# Reading the interface of a minibinder and a putative antitoxin

The starting design is a 63-residue minibinder with three helices, set against a mostly helical patch on its target, a putative toxin-antitoxin system antitoxin component of the TIGR02293 family from Chitinophagaceae.

Starting design: SERDREFLELVRRDKAAARRSRRLRLAGDDEGARRAQREAKEILIELFERFDPDDVIREVRRP

Target: MSAATNTKISLFNQYEKELSNPIAMVMKAAEGLAVSVFDEIIRISALNKNQLAAFIDATPKTIDNYRMRQHKLGRIESEQLLQLMALYKKGQEIFGDSEALNQWLKQPASGLGGIIPFDLLYTQGGINLVIEELLRIEYGALA

This is the structural model for those sequences.
Amino acid sequence: MSAATNTKISLFNQYEKELSNPIAMVMKAAEGLAVSVFDEIIRISALNKNQLAAFIDATPKTIDNYRMRQHKLGRIESEQLLQLMALYKKGQEIFGDSEALNQWLKQPASGLGGIIPFDLLYTQGGINLVIEELLRIEYGALA
Amino acid sequence: SERDREFLELVRRDKAAARRSRRLRLAGDDEGARRAQREAKEILIELFERFDPDDVIREVRRP
């Protein structure tokens, strides 16, 4: 009865509209994401809680406080998390699973001038560069 | 043009409100942060209602 136990919808399915539509992503970020989304991203990424909090320029204590008070995340943090979701969705499509994507993220990438993609995630605009490189890899695989 | 000036002023106000919301949240002022976030969202809705969505997305995402 695996279908009956799949009452949890994967994070990618839940946010499919936002991940495929820039207007929807911006507006969802403006509403703010529930803190539970932060926890789900930990499960699908190579990041631990400290790393994910740092990615959105926050501390784990700030995230815990939001959870305790049932506050939504702010617009800036929410958009960063949605972009990270888009990264993991695309990477899993290309590499087959999160472990394979994480291995690619940890190695110097020639398409990024030898930079380790994982390190770019912590820079302003770096996540966009990593996504663009994944798109180039995908295009080359389809050509 | 007058329309271009209106657009850029709304973008400026939207970004200022969003940045203020983040600053207030980090400082622990939850109510102030929520008010600023509501202000930013209202401006963003107006931007999408009145201007080219591609232009809006490009400008609000600029650092």

Binder helix 1 faces a largely polar area around target D57, Y66, R75 and E77. Helix 2 begins beside target R69 and H71 and, together with helix 3, covers the nonpolar target residues P22, I23, V26 and M27.

Every structure and binding verdict here comes from computation, with no experiment behind it. Each variant is compared with the template, the best design so far.

## R38E

Binder R38, in helix 2, has no stable contact with the target. What effect does R38E have on affinity?

Predicted affinity increases, and R38E enters the template. E38 makes no lasting contact either, but target H71 trades its hydrogen bond with binder R34 for bonds with binder R25 and D30, while binder R22 loses some contact with target I56 and D57. The benefit of the charge reversal may therefore be indirect.

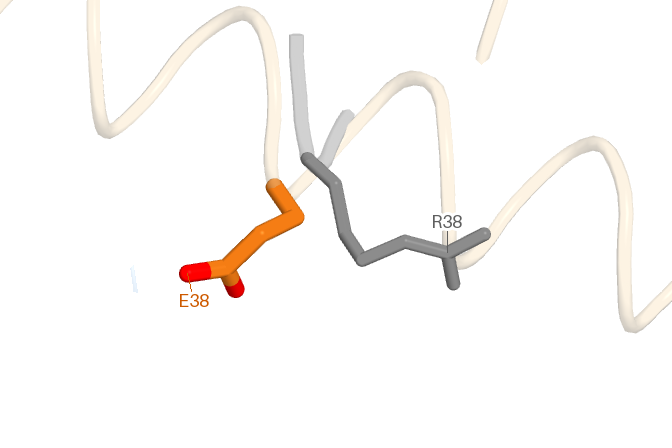
R38E, with the old side chain gray and the new one orange; target residues, blue in these close-ups, are too distant to appear. These views use one predicted model apiece and draw its polar contacts as dashes; the description keeps to bonds found in a majority of the models.

## L44F

Binder L44, in helix 2, rests against target V26, M27 and R75. Which word fits the binding of the L44F variant, stronger or weaker?

Much weaker, by prediction, so the template keeps L44. No reliable placement of the binder emerges, leaving no new contacts to read. The rigid phenyl ring is probably too bulky for a space that suits leucine.

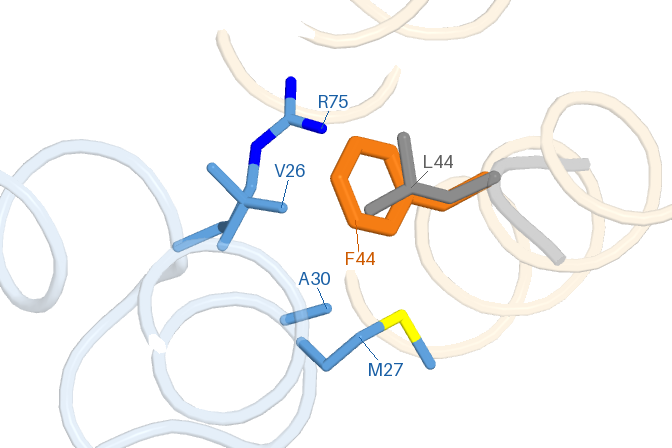
L44F beside target V26, M27, A30 and R75.

## A18V

Binder A18, in helix 1, only grazes target R75. Does binding rise after A18V?

Yes, predicted binding rises, and A18V is carried forward. V18 packs against target R75 and I76, its extra methyl groups probably filling space that alanine leaves open. Elsewhere, binder Q37 switches a hydrogen bond from the backbone of target A30 to that of L73, binder K41 meets target E31, and binder R22 loses its packing against target E77.

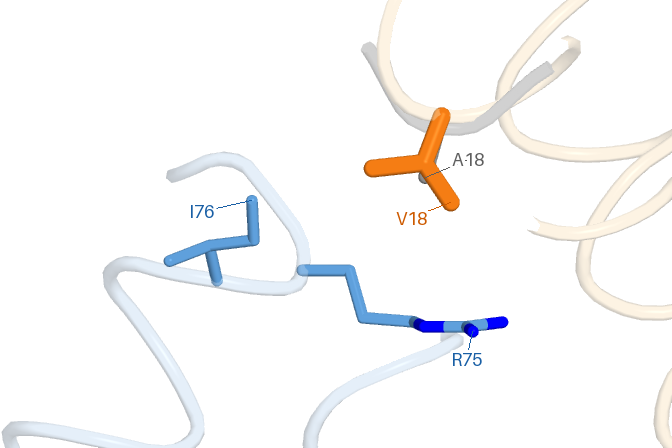
A18V beside target R75 and I76.

## V60I

Binder V60, in helix 3, makes only glancing contact with target R75. Does V60I reduce how well the binder holds on?

No, the modelled hold is essentially unaffected, and the template keeps V60. I60 reaches target V26, while binder P63 leaves target Q124. The gain and loss may offset each other, or both may be minor.

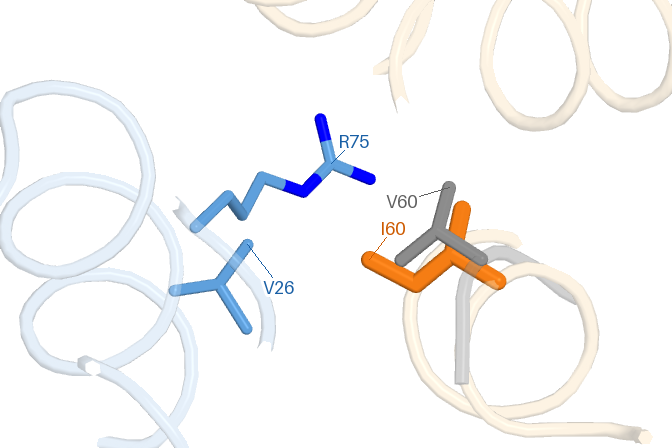
V60I with target V26 and R75.

## R62A

Binder R62 lies in the loop at the chain's end, with no persistent target contact. Is it true or false that R62A weakens binding?

False; computed binding barely shifts, and the mutation is not adopted. A62 also stays clear of the target. Binder K41 and P63 lose their packing against target E31 and Q124, respectively, which suggests that those contacts contribute little.

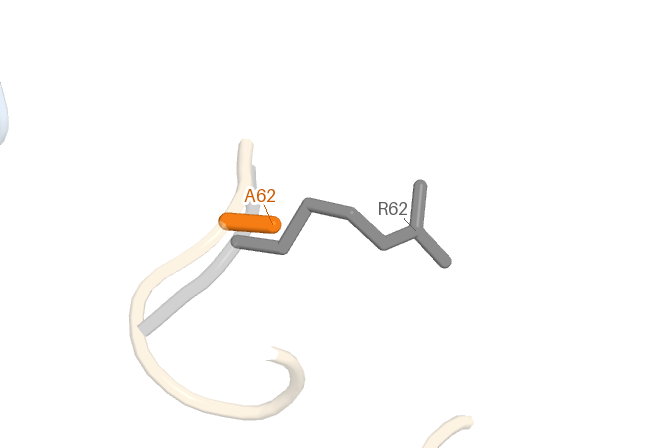
R62A, with no target residue near enough to draw.

## R22S

Binder R22, in helix 1, hydrogen-bonds to the backbone of target D57 and forms a salt bridge with target E77. What would you expect from R22S?

Expect roughly unchanged binding; the template retains R22. The short serine keeps neither interaction. Polar contacts must repay the cost of displacing water, so these may bring little net benefit.

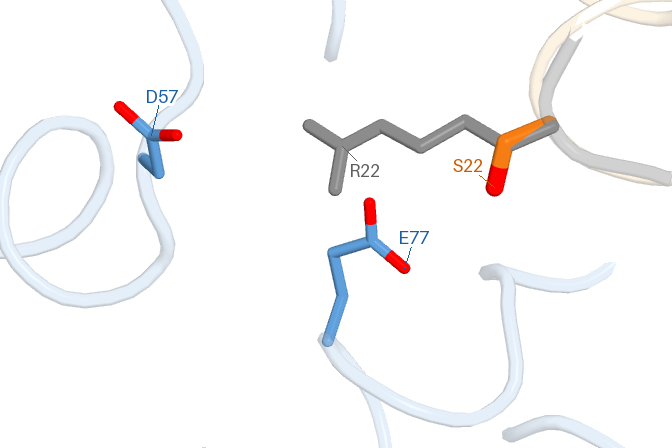
R22S with target D57 and E77.

## F48Y

Binder F48, in helix 2, lies against target I23, V26 and M27. How does F48Y affect affinity?

Predicted affinity decreases sharply, and F48 stays. Y48 still meets target I23 and M27 but loses V26, which binder I57 now touches. The added hydroxyl is probably hard to accommodate on this nonpolar patch and may push the ring out of place.

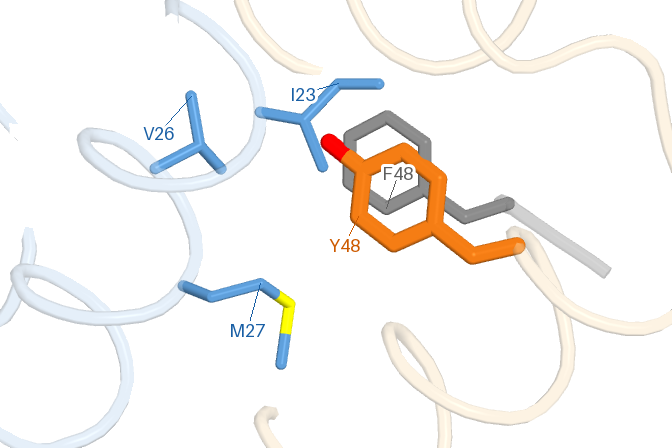
F48Y beside target I23, V26 and M27.

## D30E

Binder D30, early in helix 2, forms a salt bridge with target R69 and leans on target H71. Is the D30E variant's binding stronger or weaker?

Neither; it is predicted to be about equal, and D30 remains. E30 gives up the salt bridge but keeps the packing against target H71 and adds a hydrogen bond to it. The longer acid seems to exchange one polar contact for another of similar worth.

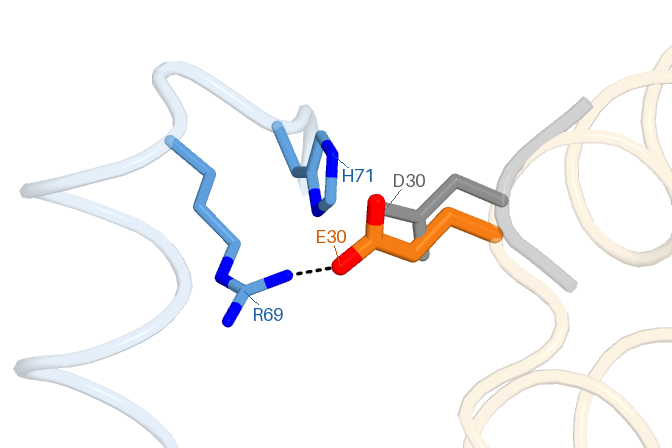
D30E with target R69 and H71.

## D30P

The template's D30 still engages target R69 and H71. Does binding rise after D30P?

No, it falls in the model, and the template is unchanged. P30 has no lasting target partner, and other helix 2 contacts disappear: binder Q37, K41 and I45 lose target L73, E31 and M27, respectively. Proline cannot make the polar contacts of either acid, and its constrained backbone may also shift the helix.

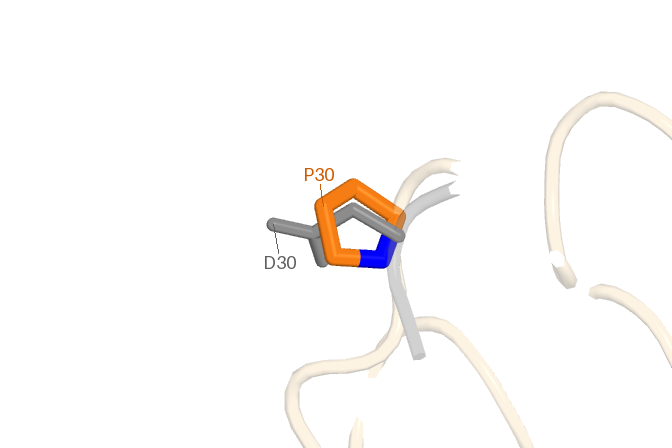
D30P, with the old binder overlaid on the new pose and no target residue near enough to draw.

## R22F

Binder R22 reaches target E77 and the backbone of target D57. Does R22F loosen the binder's hold?

Yes, the predicted hold is reduced, so R22 stays. The binder adopts a different pose, with F22 against target V26. Since serine drops the arginine's contacts without penalty, the likelier problem is the aromatic ring, which may favor a poorer arrangement on the nonpolar patch.

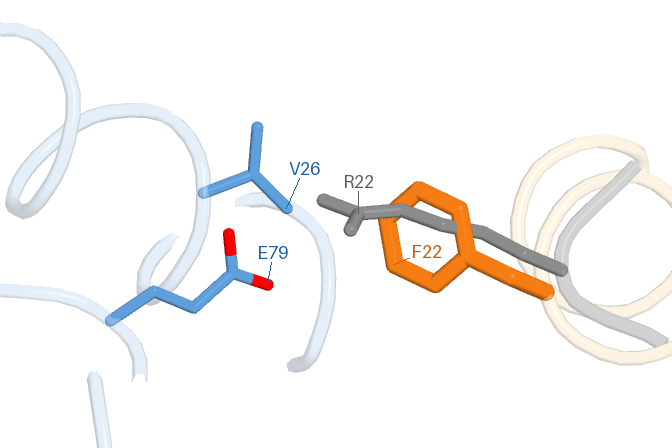
R22F with target V26 and E79, the old binder overlaid on the new pose.

## R61L

Binder R61, in helix 3, lies along target E79 and forms a salt bridge with it. True or false: R61L makes this a weaker binder?

True, it is predicted to be weaker, and R61 is retained. L61 touches target M25, V26 and E79, while binder Q37 loses its hydrogen bond to the backbone of target L73. The added nonpolar contact apparently does not make up for the lost charge pairing.

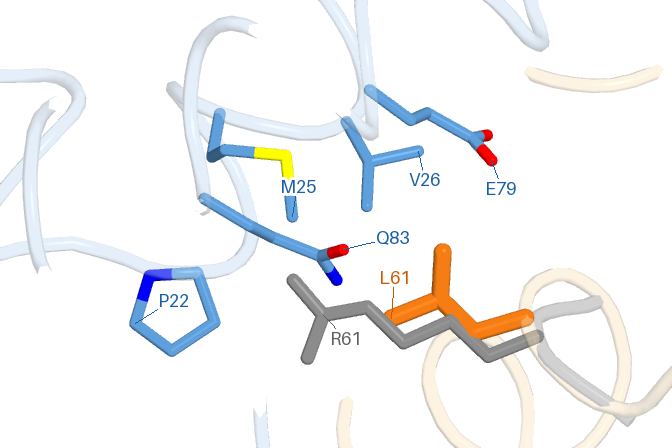
R61L among target P22, M25, V26, E79 and Q83.

## Q37D, A40G, K41I and I45Q

These mutations all fall in binder helix 2. Q37 hydrogen-bonds to the backbones of target E31 and L73, A40 brushes target R75, K41 rests on target A30 and E31, and I45 meets target M27. What would you expect from Q37D, A40G, K41I and I45Q together?

Expect stronger binding, probably; all four enter the template. D37 and G40 have no stable target contacts, I41 keeps the lysine's partners, and Q45 only skims target M27. The contacts do not explain the gain. Isoleucine may suit the surface at target A30, but no mutation can be credited separately.

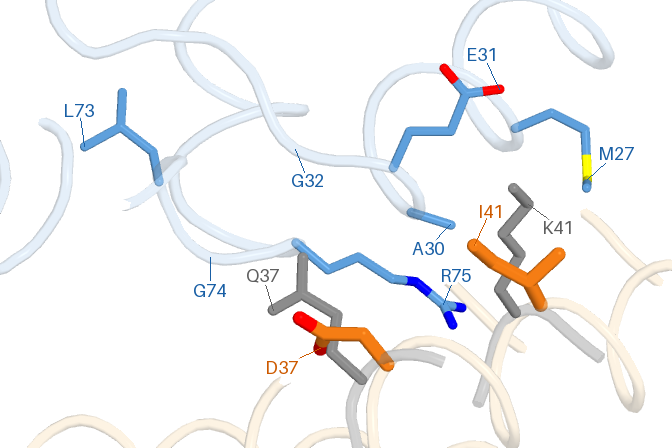
K41I and Q37D near target M27, A30, E31, L73 and R75.

## V18F, R25L, D30R and Q45L

In the binder, V18 sits against target R75 and I76, and R25 against target Y66. D30 pairs with target R69 and hydrogen-bonds to target H71, while Q45 grazes target M27. What do V18F, R25L, D30R and Q45L together do to affinity?

Computed affinity decreases greatly, and none is kept. The model finds no dependable pose. Binder F18 might crowd its site, and binder R30 might repel target R69, but the blame cannot be assigned to any one mutation.

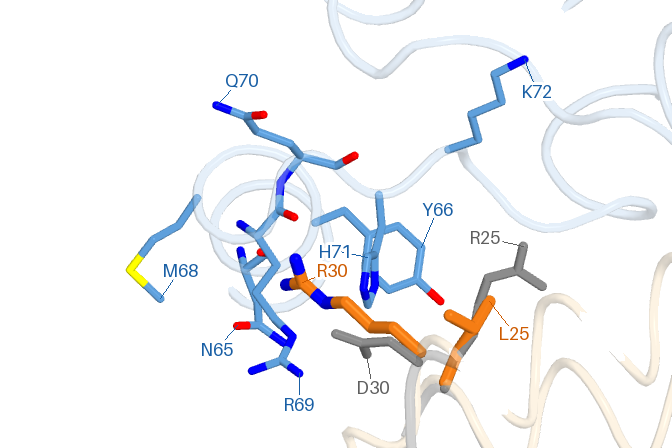
R25L and D30R near target Y66, R69 and H71, the variant overlaid on the earlier design's pose.

## V18K

Binder V18 nestles against target R75 and I76. Which describes binding with V18K, stronger or weaker?

Weaker, according to the prediction, so V18 stays. K18 keeps both packing partners and forms a salt bridge with target E79, but brings its positive charge close to target R75. Binder R61 loses its own bridge to E79, and binder L44 loses R75, although binder R22 gains target I76. Repulsion and competition for the same acid probably outweigh the gains.

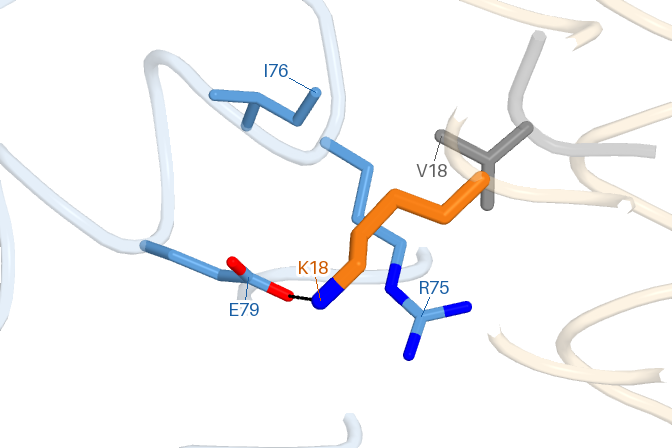
V18K with target R75, I76 and E79.

## F48M

The ring of binder F48 spans target I23, V26 and M27. Does binding rise after F48M?

No, modelled binding falls, and the template keeps F48. M48 reaches only target I23. Taken with the tyrosine result, this suggests that the patch prefers a side chain that is both broad and wholly nonpolar.

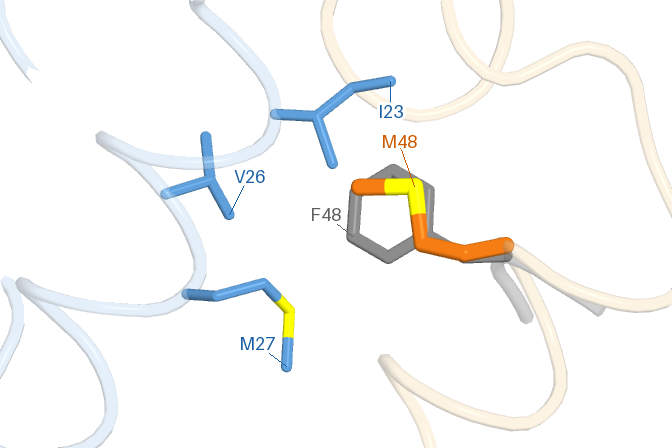
F48M beside target I23, V26 and M27.

## R22K

In the current template, binder R22 forms a salt bridge with target E77. Does R22K reduce the binder's hold?

No, the predicted hold is about the same, and R22 is left in place. K22 only brushes target D57 and E77. As with serine, the salt bridge appears dispensable.

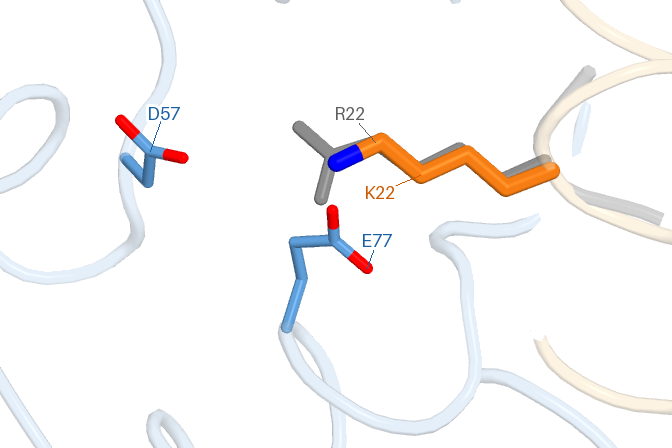
R22K with target D57 and E77.

## What the target wants from a binder

The best design carries A18V, Q37D, R38E, A40G, K41I and I45Q. It is predicted to bind far better than the start, and its interface is modelled with confidence.

Final design: SERDREFLELVRRDKAAVRRSRRLRLAGDDEGARRADEEGIEILQELFERFDPDDVIREVRRP

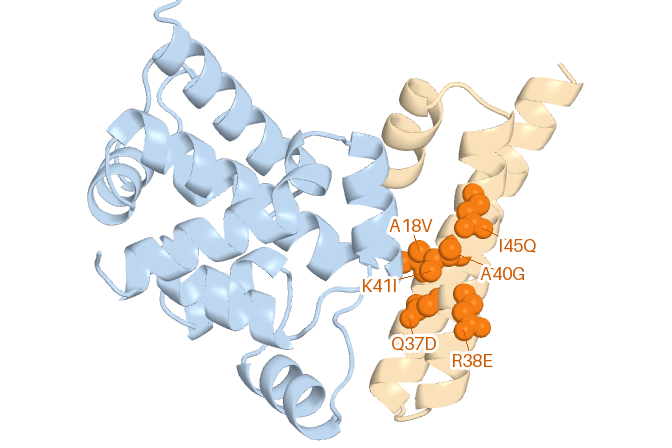
The whole final complex, with the target pale blue, the binder pale orange and side chains that differ from the start as orange spheres.

The predictions favor a closely fitted nonpolar center. Binder F48 and L44 cover target V26 and M27, supported by binder P53 and I57 around target I23 and by binder I41 at target A30 and E31. Phenylalanine is preferred at binder position 48, leucine at 44, and a compact, uncharged valine at 18, against target R75 and I76.

Around this center, the predictions favor arginine at binder position 61, opposite target E79, and either acid at 30, near target R69 and H71. Binder position 22 tolerates arginine, lysine or serine. Binder D14, R25 and G28 also contact target R75, Y66 and R69, respectively, though no variant isolates their worth.

The computed results argue against giving the binder phenylalanine at 22 or 44, tyrosine or methionine at 48, lysine at 18, proline at 30 or leucine at 61. Added nonpolar bulk seems to help only where there is room for it and no useful charge pair is sacrificed.